The target is THO complex subunit 6 (THO6) from Arabidopsis thaliana.

Target sequence: MYGDATNWNEDEYRESILKEREIETRTVFRTAWAPPARISNPDAFVVASSDGTLAFHSLNSLVSQSASFGYSKGQDVMVAEPERVVRAHEGPAYDVKFYGEDEDALLLSCGDDGRVRGWKWREFAESDVSLHLKENHLKPLLELINPQHKGPWGALSPMPEINAMSVDPQSGSVFTAAGDSCAYCWDVESGKIKMTFKGHSDYLHTVVSRSSASQILTGSEDGTARIWDCKTGKCVKVIGSQDKKSRLRVSSMALDGSESWLVCGQGKNLALWNLPASECVQTIPIPAHVQDVMFDEKQILTVGAEPLLRRFDLNGALLSQIHCAPCSVFSISLHPAGVVAVGGYGGIVDVISQFGSHLCTFRSSSL

Starting nanobody, numbered sequentially along its chain: DVQLVESGGGLVQAGGSLRLSCAASGFTFSSYAMYWGRQAPGKGREWVSGISYSGSSTAYASSVKGRFTISRDNAKNTLYLQMNNLKPEDTALYYCAKWLSGTYPFDYWGQGTQVTVSS

Predicted complex (target, then binder):
Amino acid sequence: MYGDATNWNEDEYRESILKEREIETRTVFRTAWAPPARISNPDAFVVASSDGTLAFHSLNSLVSQSASFGYSKGQDVMVAEPERVVRAHEGPAYDVKFYGEDEDALLLSCGDDGRVRGWKWREFAESDVSLHLKENHLKPLLELINPQHKGPWGALSPMPEINAMSVDPQSGSVFTAAGDSCAYCWDVESGKIKMTFKGHSDYLHTVVSRSSASQILTGSEDGTARIWDCKTGKCVKVIGSQDKKSRLRVSSMALDGSESWLVCGQGKNLALWNLPASECVQTIPIPAHVQDVMFDEKQILTVGAEPLLRRFDLNGALLSQIHCAPCSVFSISLHPAGVVAVGGYGGIVDVISQFGSHLCTFRSSSL
Amino acid sequence: DVQLVESGGGLVQAGGSLRLSCAASGFTFSSYAMYWGRQAPGKGREWVSGISYSGSSTAYASSVKGRFTISRDNAKNTLYLQMNNLKPEDTALYYCAKWLSGTYPFDYWGQGTQVTVSS
Repeated sequence: MYGDATNWNEDEYRESILKEREIETRTVFRTAWAPPARISNPDAFVVASSDGTLAFHSLNSLVSQSASFGYSKGQDVMVAEPERVVRAHEGPAYDVKFYGEDEDALLLSCGDDGRVRGWKWREFAESDVSLHLKENHLKPLLELINPQHKGPWGALSPMPEINAMSVDPQSGSVFTAAGDSCAYCWDVESGKIKMTFKGHSDYLHTVVSRSSASQILTGSEDGTARIWDCKTGKCVKVIGSQDKKSRLRVSSMALDGSESWLVCGQGKNLALWNLPASECVQTIPIPAHVQDVMFDEKQILTVGAEPLLRRFDLNGALLSQIHCAPCSVFSISLHPAGVVAVGGYGGIVDVISQFGSHLCTFRSSSL
Repeated sequence: DVQLVESGGGLVQAGGSLRLSCAASGFTFSSYAMYWGRQAPGKGREWVSGISYSGSSTAYASSVKGRFTISRDNAKNTLYLQMNNLKPEDTALYYCAKWLSGTYPFDYWGQGTQVTVSS
């Protein structure tokens, strides 16, 4: 048997090695804290991963697992058992959001398969039978499906991916940023598209709702961000340049609580805009490509293609810099209590207190 | 700046197999859906297959479904088409194409690689 190369397929061996590496190199693309509710776990959060799963974790359970995990030599990161896991998508799951508040919220996810799927958060979070069975048979209550496009010569696109979602709490609308260069507003109850936002010349990375003005903002690979009127679907402002030399993708965006300040992650820069003044106030250089941004009051949190969570004020001064366990970080999630979850490469999630100390670091066990 | 270079074509007997490759450069390959098309002698271009940027979703023309398999290796910036059970009517110039979002599908394609299936 040894040395019989005639029965050994080089392509099968190479594919076997690639599959092992894919499993070992899972990525967390998004974390989201569940809405606070008196009936459900108030410290609950959900992890969306490149294998298409959503995993529910409890911070209390993670701390308990960490204490009983002990000092296991040879392991860099604790592998945590989720409270629940479902296979939400074929291909990566890119974003999660909560639609609604309290115990009646829907957990929404979107992914590479061009779908938004939704579950009742209560049913997702509170069933204990599935934990010892590891069932992923909880069926989604909701499914939104991106349109496929016809091209020349009888071409039919693959289903365009959905890279990001935004929920407008005032209108109850769900907005998606898609790989077909469009954003969509969905009627959640009918599953139909209410509005199409067309004008970008390349796929969308991000979408943010601006409730106070009945607007959404989109960020694109085409190097621009756009502001859209939700009632007419028309673009009312273009931010940035489509110039080839200065064309830098807008990878992430966030609004502050007043919806007057916009931060854009664009290449290795943060661009800070005051929207009432229609003015870029500050550009903050970042050593690595920006992958997520958010506001904490009037401060800017950012992560990127490096193992760091950075915090800036509106003047661009660096306020803090915390080392993160993932070597590349794709998601920031801020709990109202100031606790931050970050997620990234290796399937690793790092939970950081409001004072910058690490509460736990773990790799979510999915299938 | 975008370049797509096809290879792997050739002469094969009916029932045979070929694997086509498309080397991509000048753009972020892993961010775009990719397509194979073909043009038979004296006929217009036709779409053969498409694949999403992650590879999780594929689509095939009815004439090749079950016989052809599209795949991609985003680490190597390469698109593949495995063609099995080839028929004389599969004789064509095969080319790969990049999907531009919005209104410009197939905005970039290579010069193609010839596949000839003898009876």

All structures and outcomes here come from comparing computed predictions, not from measurements.

What happens when the binder takes S31R and A33G in CDR1, with K98R in CDR3? The candidate ranks just as poorly as the start, which remains the running best. Neither can be placed reliably on the target, so there are no contacts to interpret.

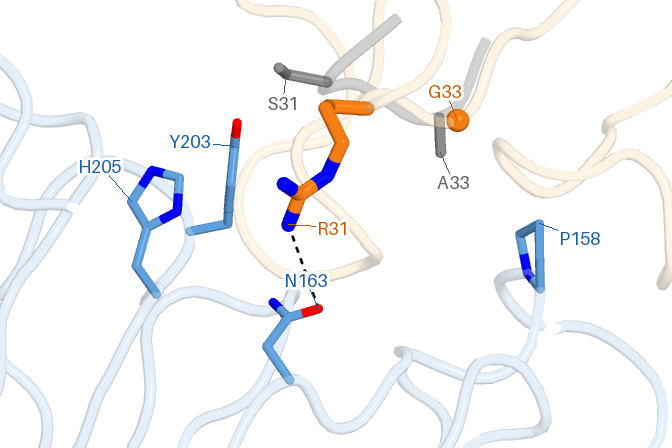
S31R and A33G are shown near target P158, N163, Y203 and H205, with old side chains in gray, new ones in orange and target residues in blue. The close-ups each come from a single predicted structure, whose polar contacts are dashed; the discussion ignores those that don't recur across predictions.

What if K98R is paired with S30R in CDR1? Predicted binding is unchanged, and the start is retained. The added positive charge leaves the binder still without a well-defined position.

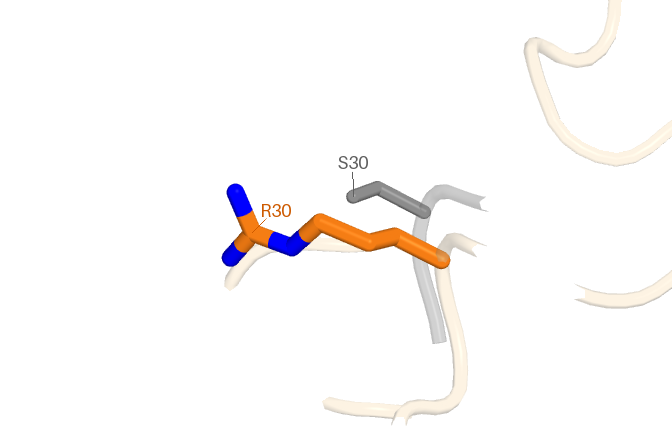
S30R is shown, with no target residue near enough to draw.

How does K98R fare alongside A33W in CDR1? This candidate ranks better and becomes the running best. Tryptophan offers much more surface to bury than alanine, and its presence distinguishes this pairing from the earlier ones with K98R. The binder's placement remains uncertain, however, so no contact explains the gain.

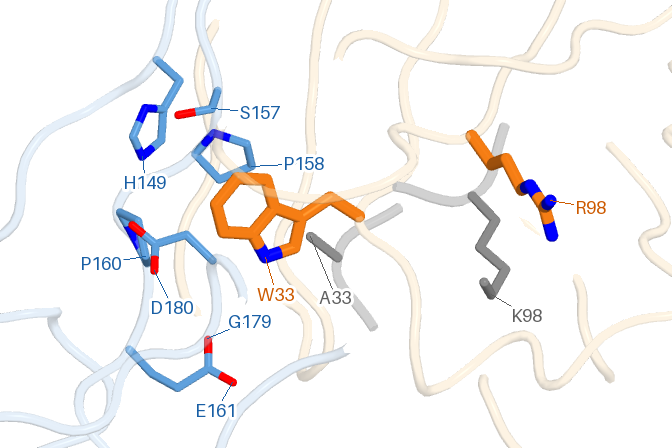
A33W and K98R are shown with target H149, S157, P158, E161 and D180.

Suppose W33A restores the alanine while A59Y puts an aromatic ring in CDR2: what follows? The candidate slightly underperforms in silico and is set aside. Without a dependable model of either complex, we cannot tell whether the lost ring or the added one is responsible.

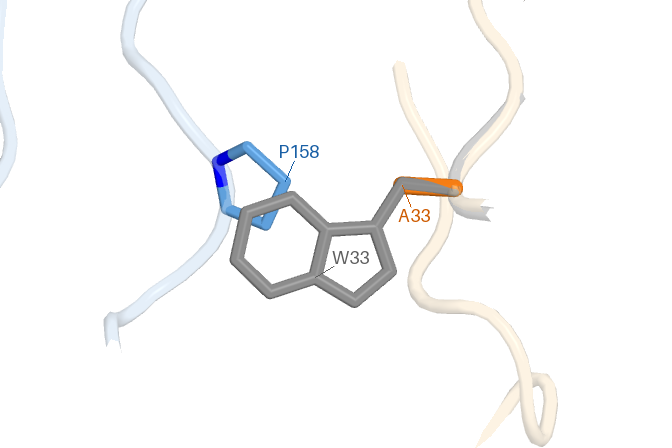
W33A is shown near target P158, with the old binder overlaid on the new pose.

What about two substitutions in CDR3, W99T and T103Q? They are predicted to be tolerated, with about the same ranking, and the running best stays. One removes a large ring and the other lengthens a polar side chain, but a binder with no settled position tells us little about either site.

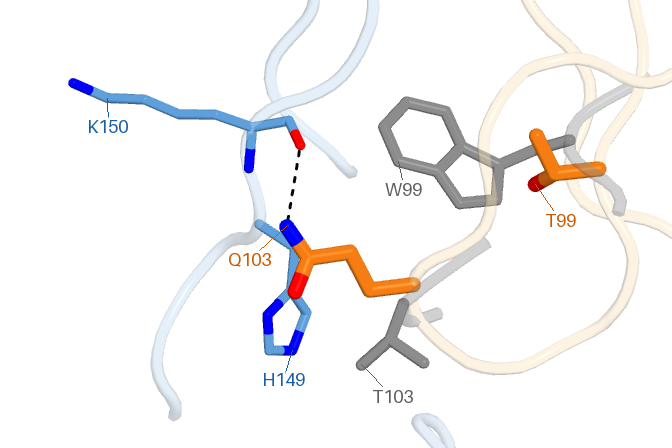
T103Q and W99T are shown near target H149 and K150, with the old binder overlaid on the new pose.

What comes of combining W33A with S54R in CDR2? Predicted binding is reduced, and the pair is dropped. Both candidates that give up W33 have so far fallen behind, which suggests that it helps in this background, although no trustworthy contacts support that inference.

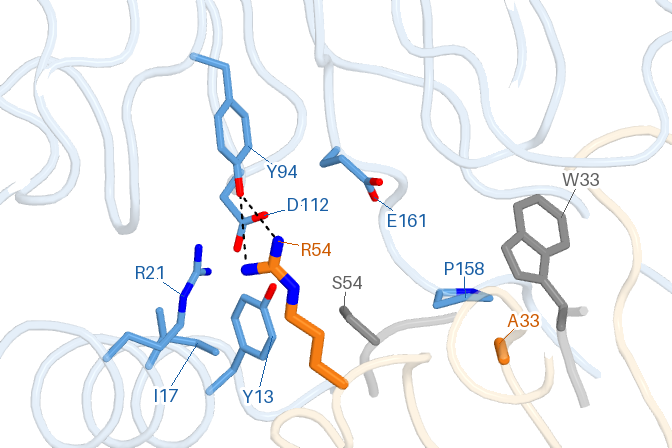
W33A and S54R are shown with target Y94, D112, P158 and E161.

And if W33A comes with Y53R, one position earlier in CDR2? Predicted binding is improved, and this becomes the running best, differing from the start by Y53R and K98R. The binder now takes up a defined position. Its R53 forms salt bridges with target D112 and E161, hydrogen-bonds to Y94 and N163, and lies against Y94 and E161. The restored binder A33 makes no consistent contact.

Arginine suits this acidic, polar patch because its long side chain ends in a positive group that donates hydrogen bonds in several directions, which tyrosine cannot do. The contacts point to R53 as an anchor, though this paired change does not isolate it.

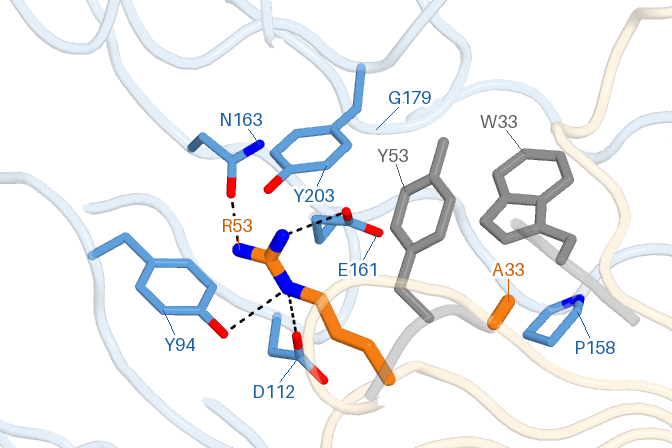
Y53R and W33A are shown with target Y94, D112, P158, E161 and N163.

What does S57F, also in CDR2, do on its own? It is predicted to be damaging and is not kept. The serine only grazes target P158, whereas phenylalanine rests against it, and binder S52 and P105 gain contacts with target P158 and G151, respectively. But binder S56 loses its hydrogen bond to target D112, and binder F106 comes away from target P152. The added packing apparently fails to repay what is disturbed elsewhere.

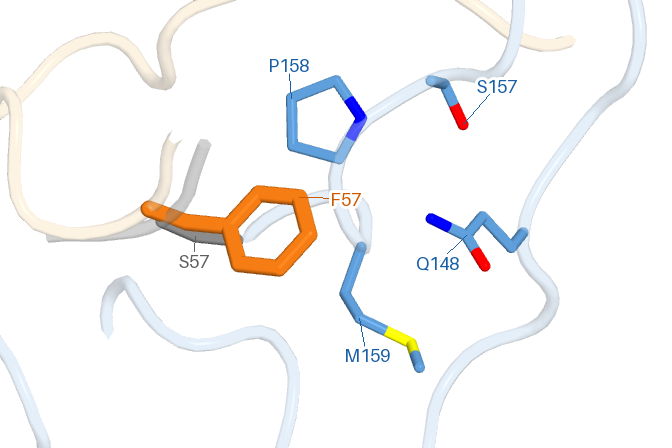
S57F is shown with target Q148, S157, P158 and M159.

How does the binder respond to R53Y together with Y104H in CDR3? It ranks far worse, so the running best holds. Previously binder R53 engaged target D112 and E161, and binder Y104 lay against target P152; now no reliable arrangement emerges. Losing the salt bridges is a plausible cause, but the smaller, more polar ring at 104 may contribute.

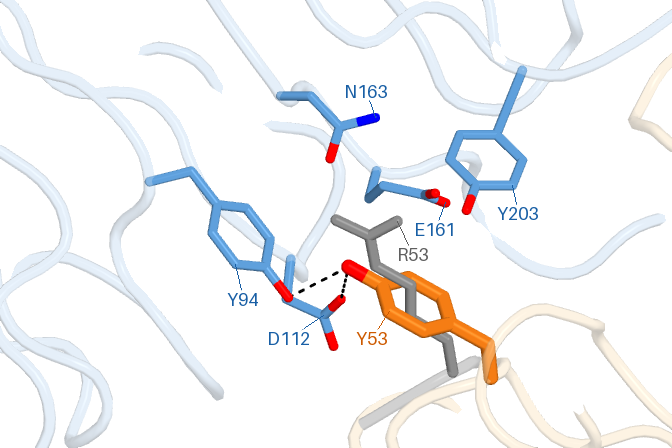
R53Y is shown with target Y94, D112, E161, N163 and Y203.

What if two alanines become tyrosines, through A33Y in CDR1 and A59Y in CDR2? The candidate underperforms in silico and is discarded. Binder A33 had no consistent partner, and A59 only brushed target L156. Now Y33 meets target P158 and hydrogen-bonds to E161, while Y59 lies against target P158 and M159 and hydrogen-bonds to the M159 backbone.

The whole binder also moves. Its Y35 reaches target W153, and its R53 reaches target Y203 and the G179 backbone, but S31 loses its hydrogen bond and packing with target Y203, and Y32 loses its hydrogen bond to target D202. The larger side chains seem to buy their contacts at the cost of a better seating of CDR1.

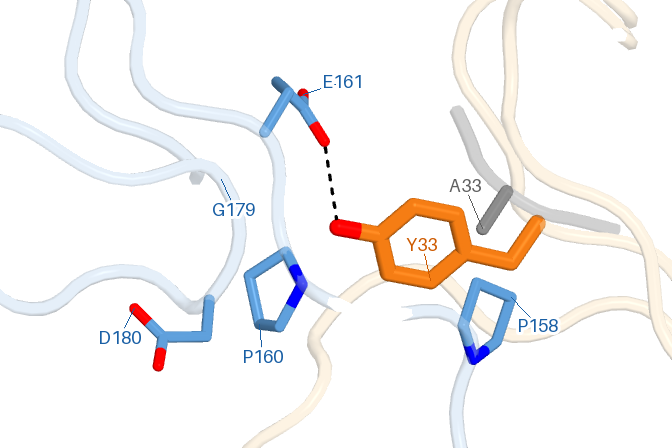
A33Y is shown with target P158, P160, E161, G179 and D180.

Where do R53Y and S57R in CDR2, plus S101T in CDR3, lead? Predicted binding is greatly reduced, and none is carried forward. The binder no longer has a clear position, whereas before its R53 held the acidic patch, S57 skimmed target P158 and S101 touched target H149. Removing R53 is again the likeliest explanation, and an arginine at 57 does not make up for it in this combination.

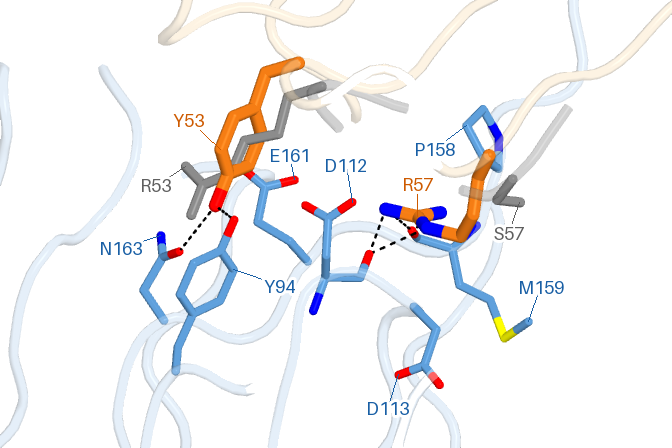
R53Y and S57R are shown with target Y94, D112, D113, P158 and E161.

What should we expect from S57R with T103D in CDR3? The pair is predicted to be advantageous and joins Y53R and K98R in the running best. Where serine hardly reached target P158, binder R57 forms a salt bridge with target E90 and lies against D113, although it also approaches the positively charged target R115. Binder T103 had no regular partner, but D103 forms a salt bridge with target K198. Binder S52 also settles against target P158.

Each new charge finds an opposite one, and together they probably outweigh any repulsion from target R115. Neither substitution can be credited alone.

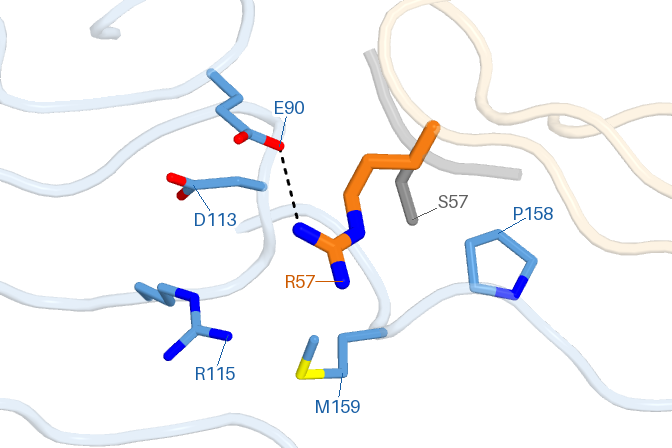
S57R is shown with target E90, D113, R115, P158 and M159.

What is the effect of S52K and A59Y, both in CDR2? The candidate ranks far worse and is rejected. Binder S52 sat against target P158 while A59 had no lasting contact, and with both enlarged the complex becomes ill-defined. Lysine may be too long for the space that serine occupied, but A59Y has appeared only in losing candidates and could share the blame.

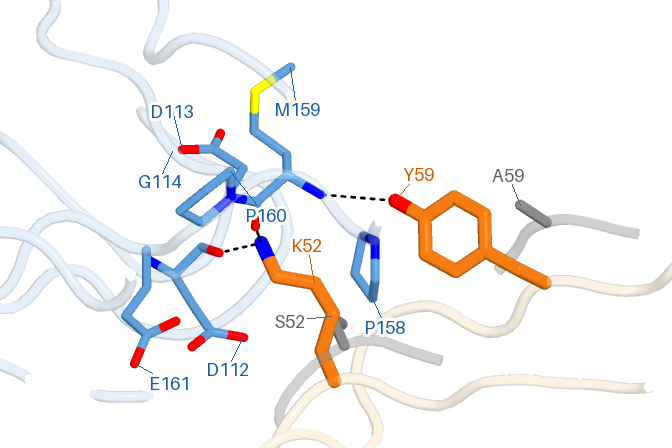
S52K and A59Y are shown with target D112, D113, P158, M159 and E161.

How do S31R, R53Y and A59Y behave together? They are predicted to be severely damaging, leaving the running best in place. The substitutions replace the CDR1 serine that hydrogen-bonds to target Y203, remove the arginine that bridges target D112 and E161, and add bulk at 59. No dependable placement remains, and the loss cannot be divided among them.

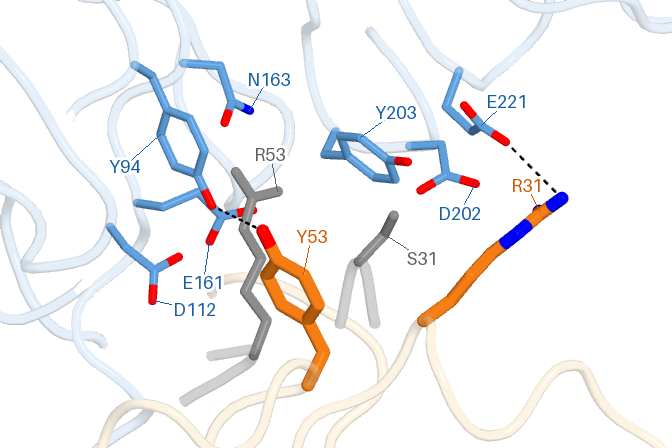
R53Y and S31R are shown with target Y94, D112, E161, D202 and Y203.

What happens with A33H in CDR1 and P105E in CDR3? Predicted binding is sharply reduced, and the pair is not adopted. Binder H33 and E105 make fuller contact with target P158 and P152, respectively, which their predecessors only grazed. The binder shifts, so that its Y32 hydrogen-bonds to target R247 and its Y35 meets target A155 and the L156 backbone. As with the two tyrosines, the links from binder S31 and Y32 to target Y203 and D202 suffer. That recurring loss may explain the drop, though replacing proline could also loosen CDR3.

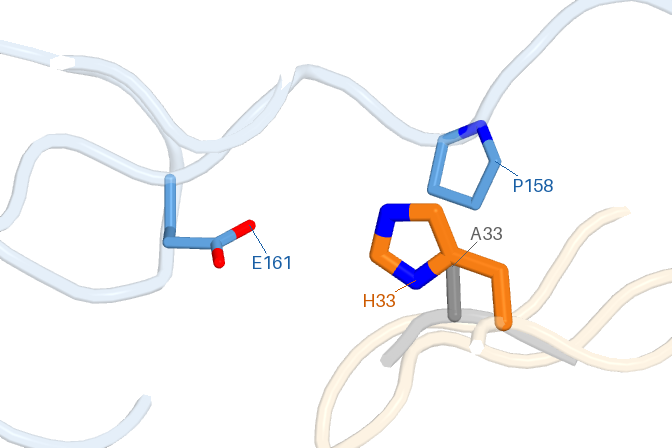
A33H is shown with target P158 and E161.

The best design overall carries Y53R, S57R, K98R and T103D. It ranks far better than the start, and its interface is predicted with moderate confidence.

Final sequence: DVQLVESGGGLVQAGGSLRLSCAASGFTFSSYAMYWGRQAPGKGREWVSGISRSGSRTAYASSVKGRFTISRDNAKNTLYLQMNNLKPEDTALYYCARWLSGDYPFDYWGQGTQVTVSS

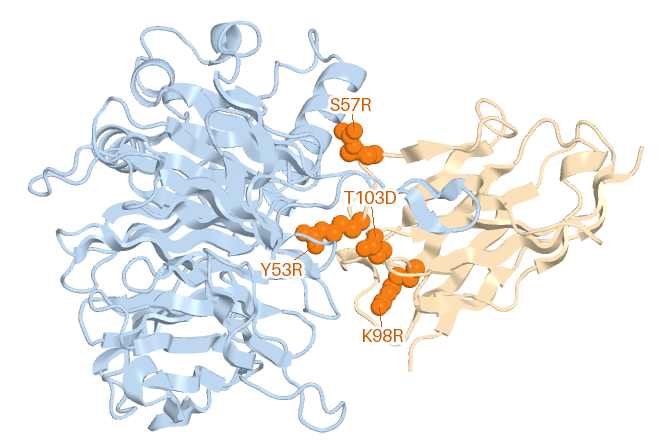
The whole final complex is shown with the target in pale blue, the binder in pale orange and the side chains that differ from the start as orange spheres.

So what does this target want from a binder? The predictions favor, above all, arginine at binder position 53, facing target D112, E161, Y94 and N163. They also favor arginine at 57 together with aspartate at 103, opposite target E90 and K198. Small residues accompany these charges in CDR2: S52 rests on target P158, while S54 and S56 hydrogen-bond to target D112 and the E90 backbone. In CDR1, the hydroxyl-bearing S31 and Y32 hold target Y203 and D202.

The modelled interface also covers the target stretch from H149 to P158, largely with the binder's aromatic Y35, W99 and F106 and its framework R45 and W47, the last making a backbone hydrogen bond with target W153. Binder L100, S101, G102 and Y104 add contacts around target D202, H149 and H200. None of these supporting positions was tested alone.

The predictions disfavor combinations that return 53 to tyrosine, and likewise phenylalanine at 57. Once R53 is seated, they also go against combinations that enlarge 33, 52 or 59. Extra contacts around target P158 are expected to be a poor trade when they displace the binder or break its existing hydrogen bonds.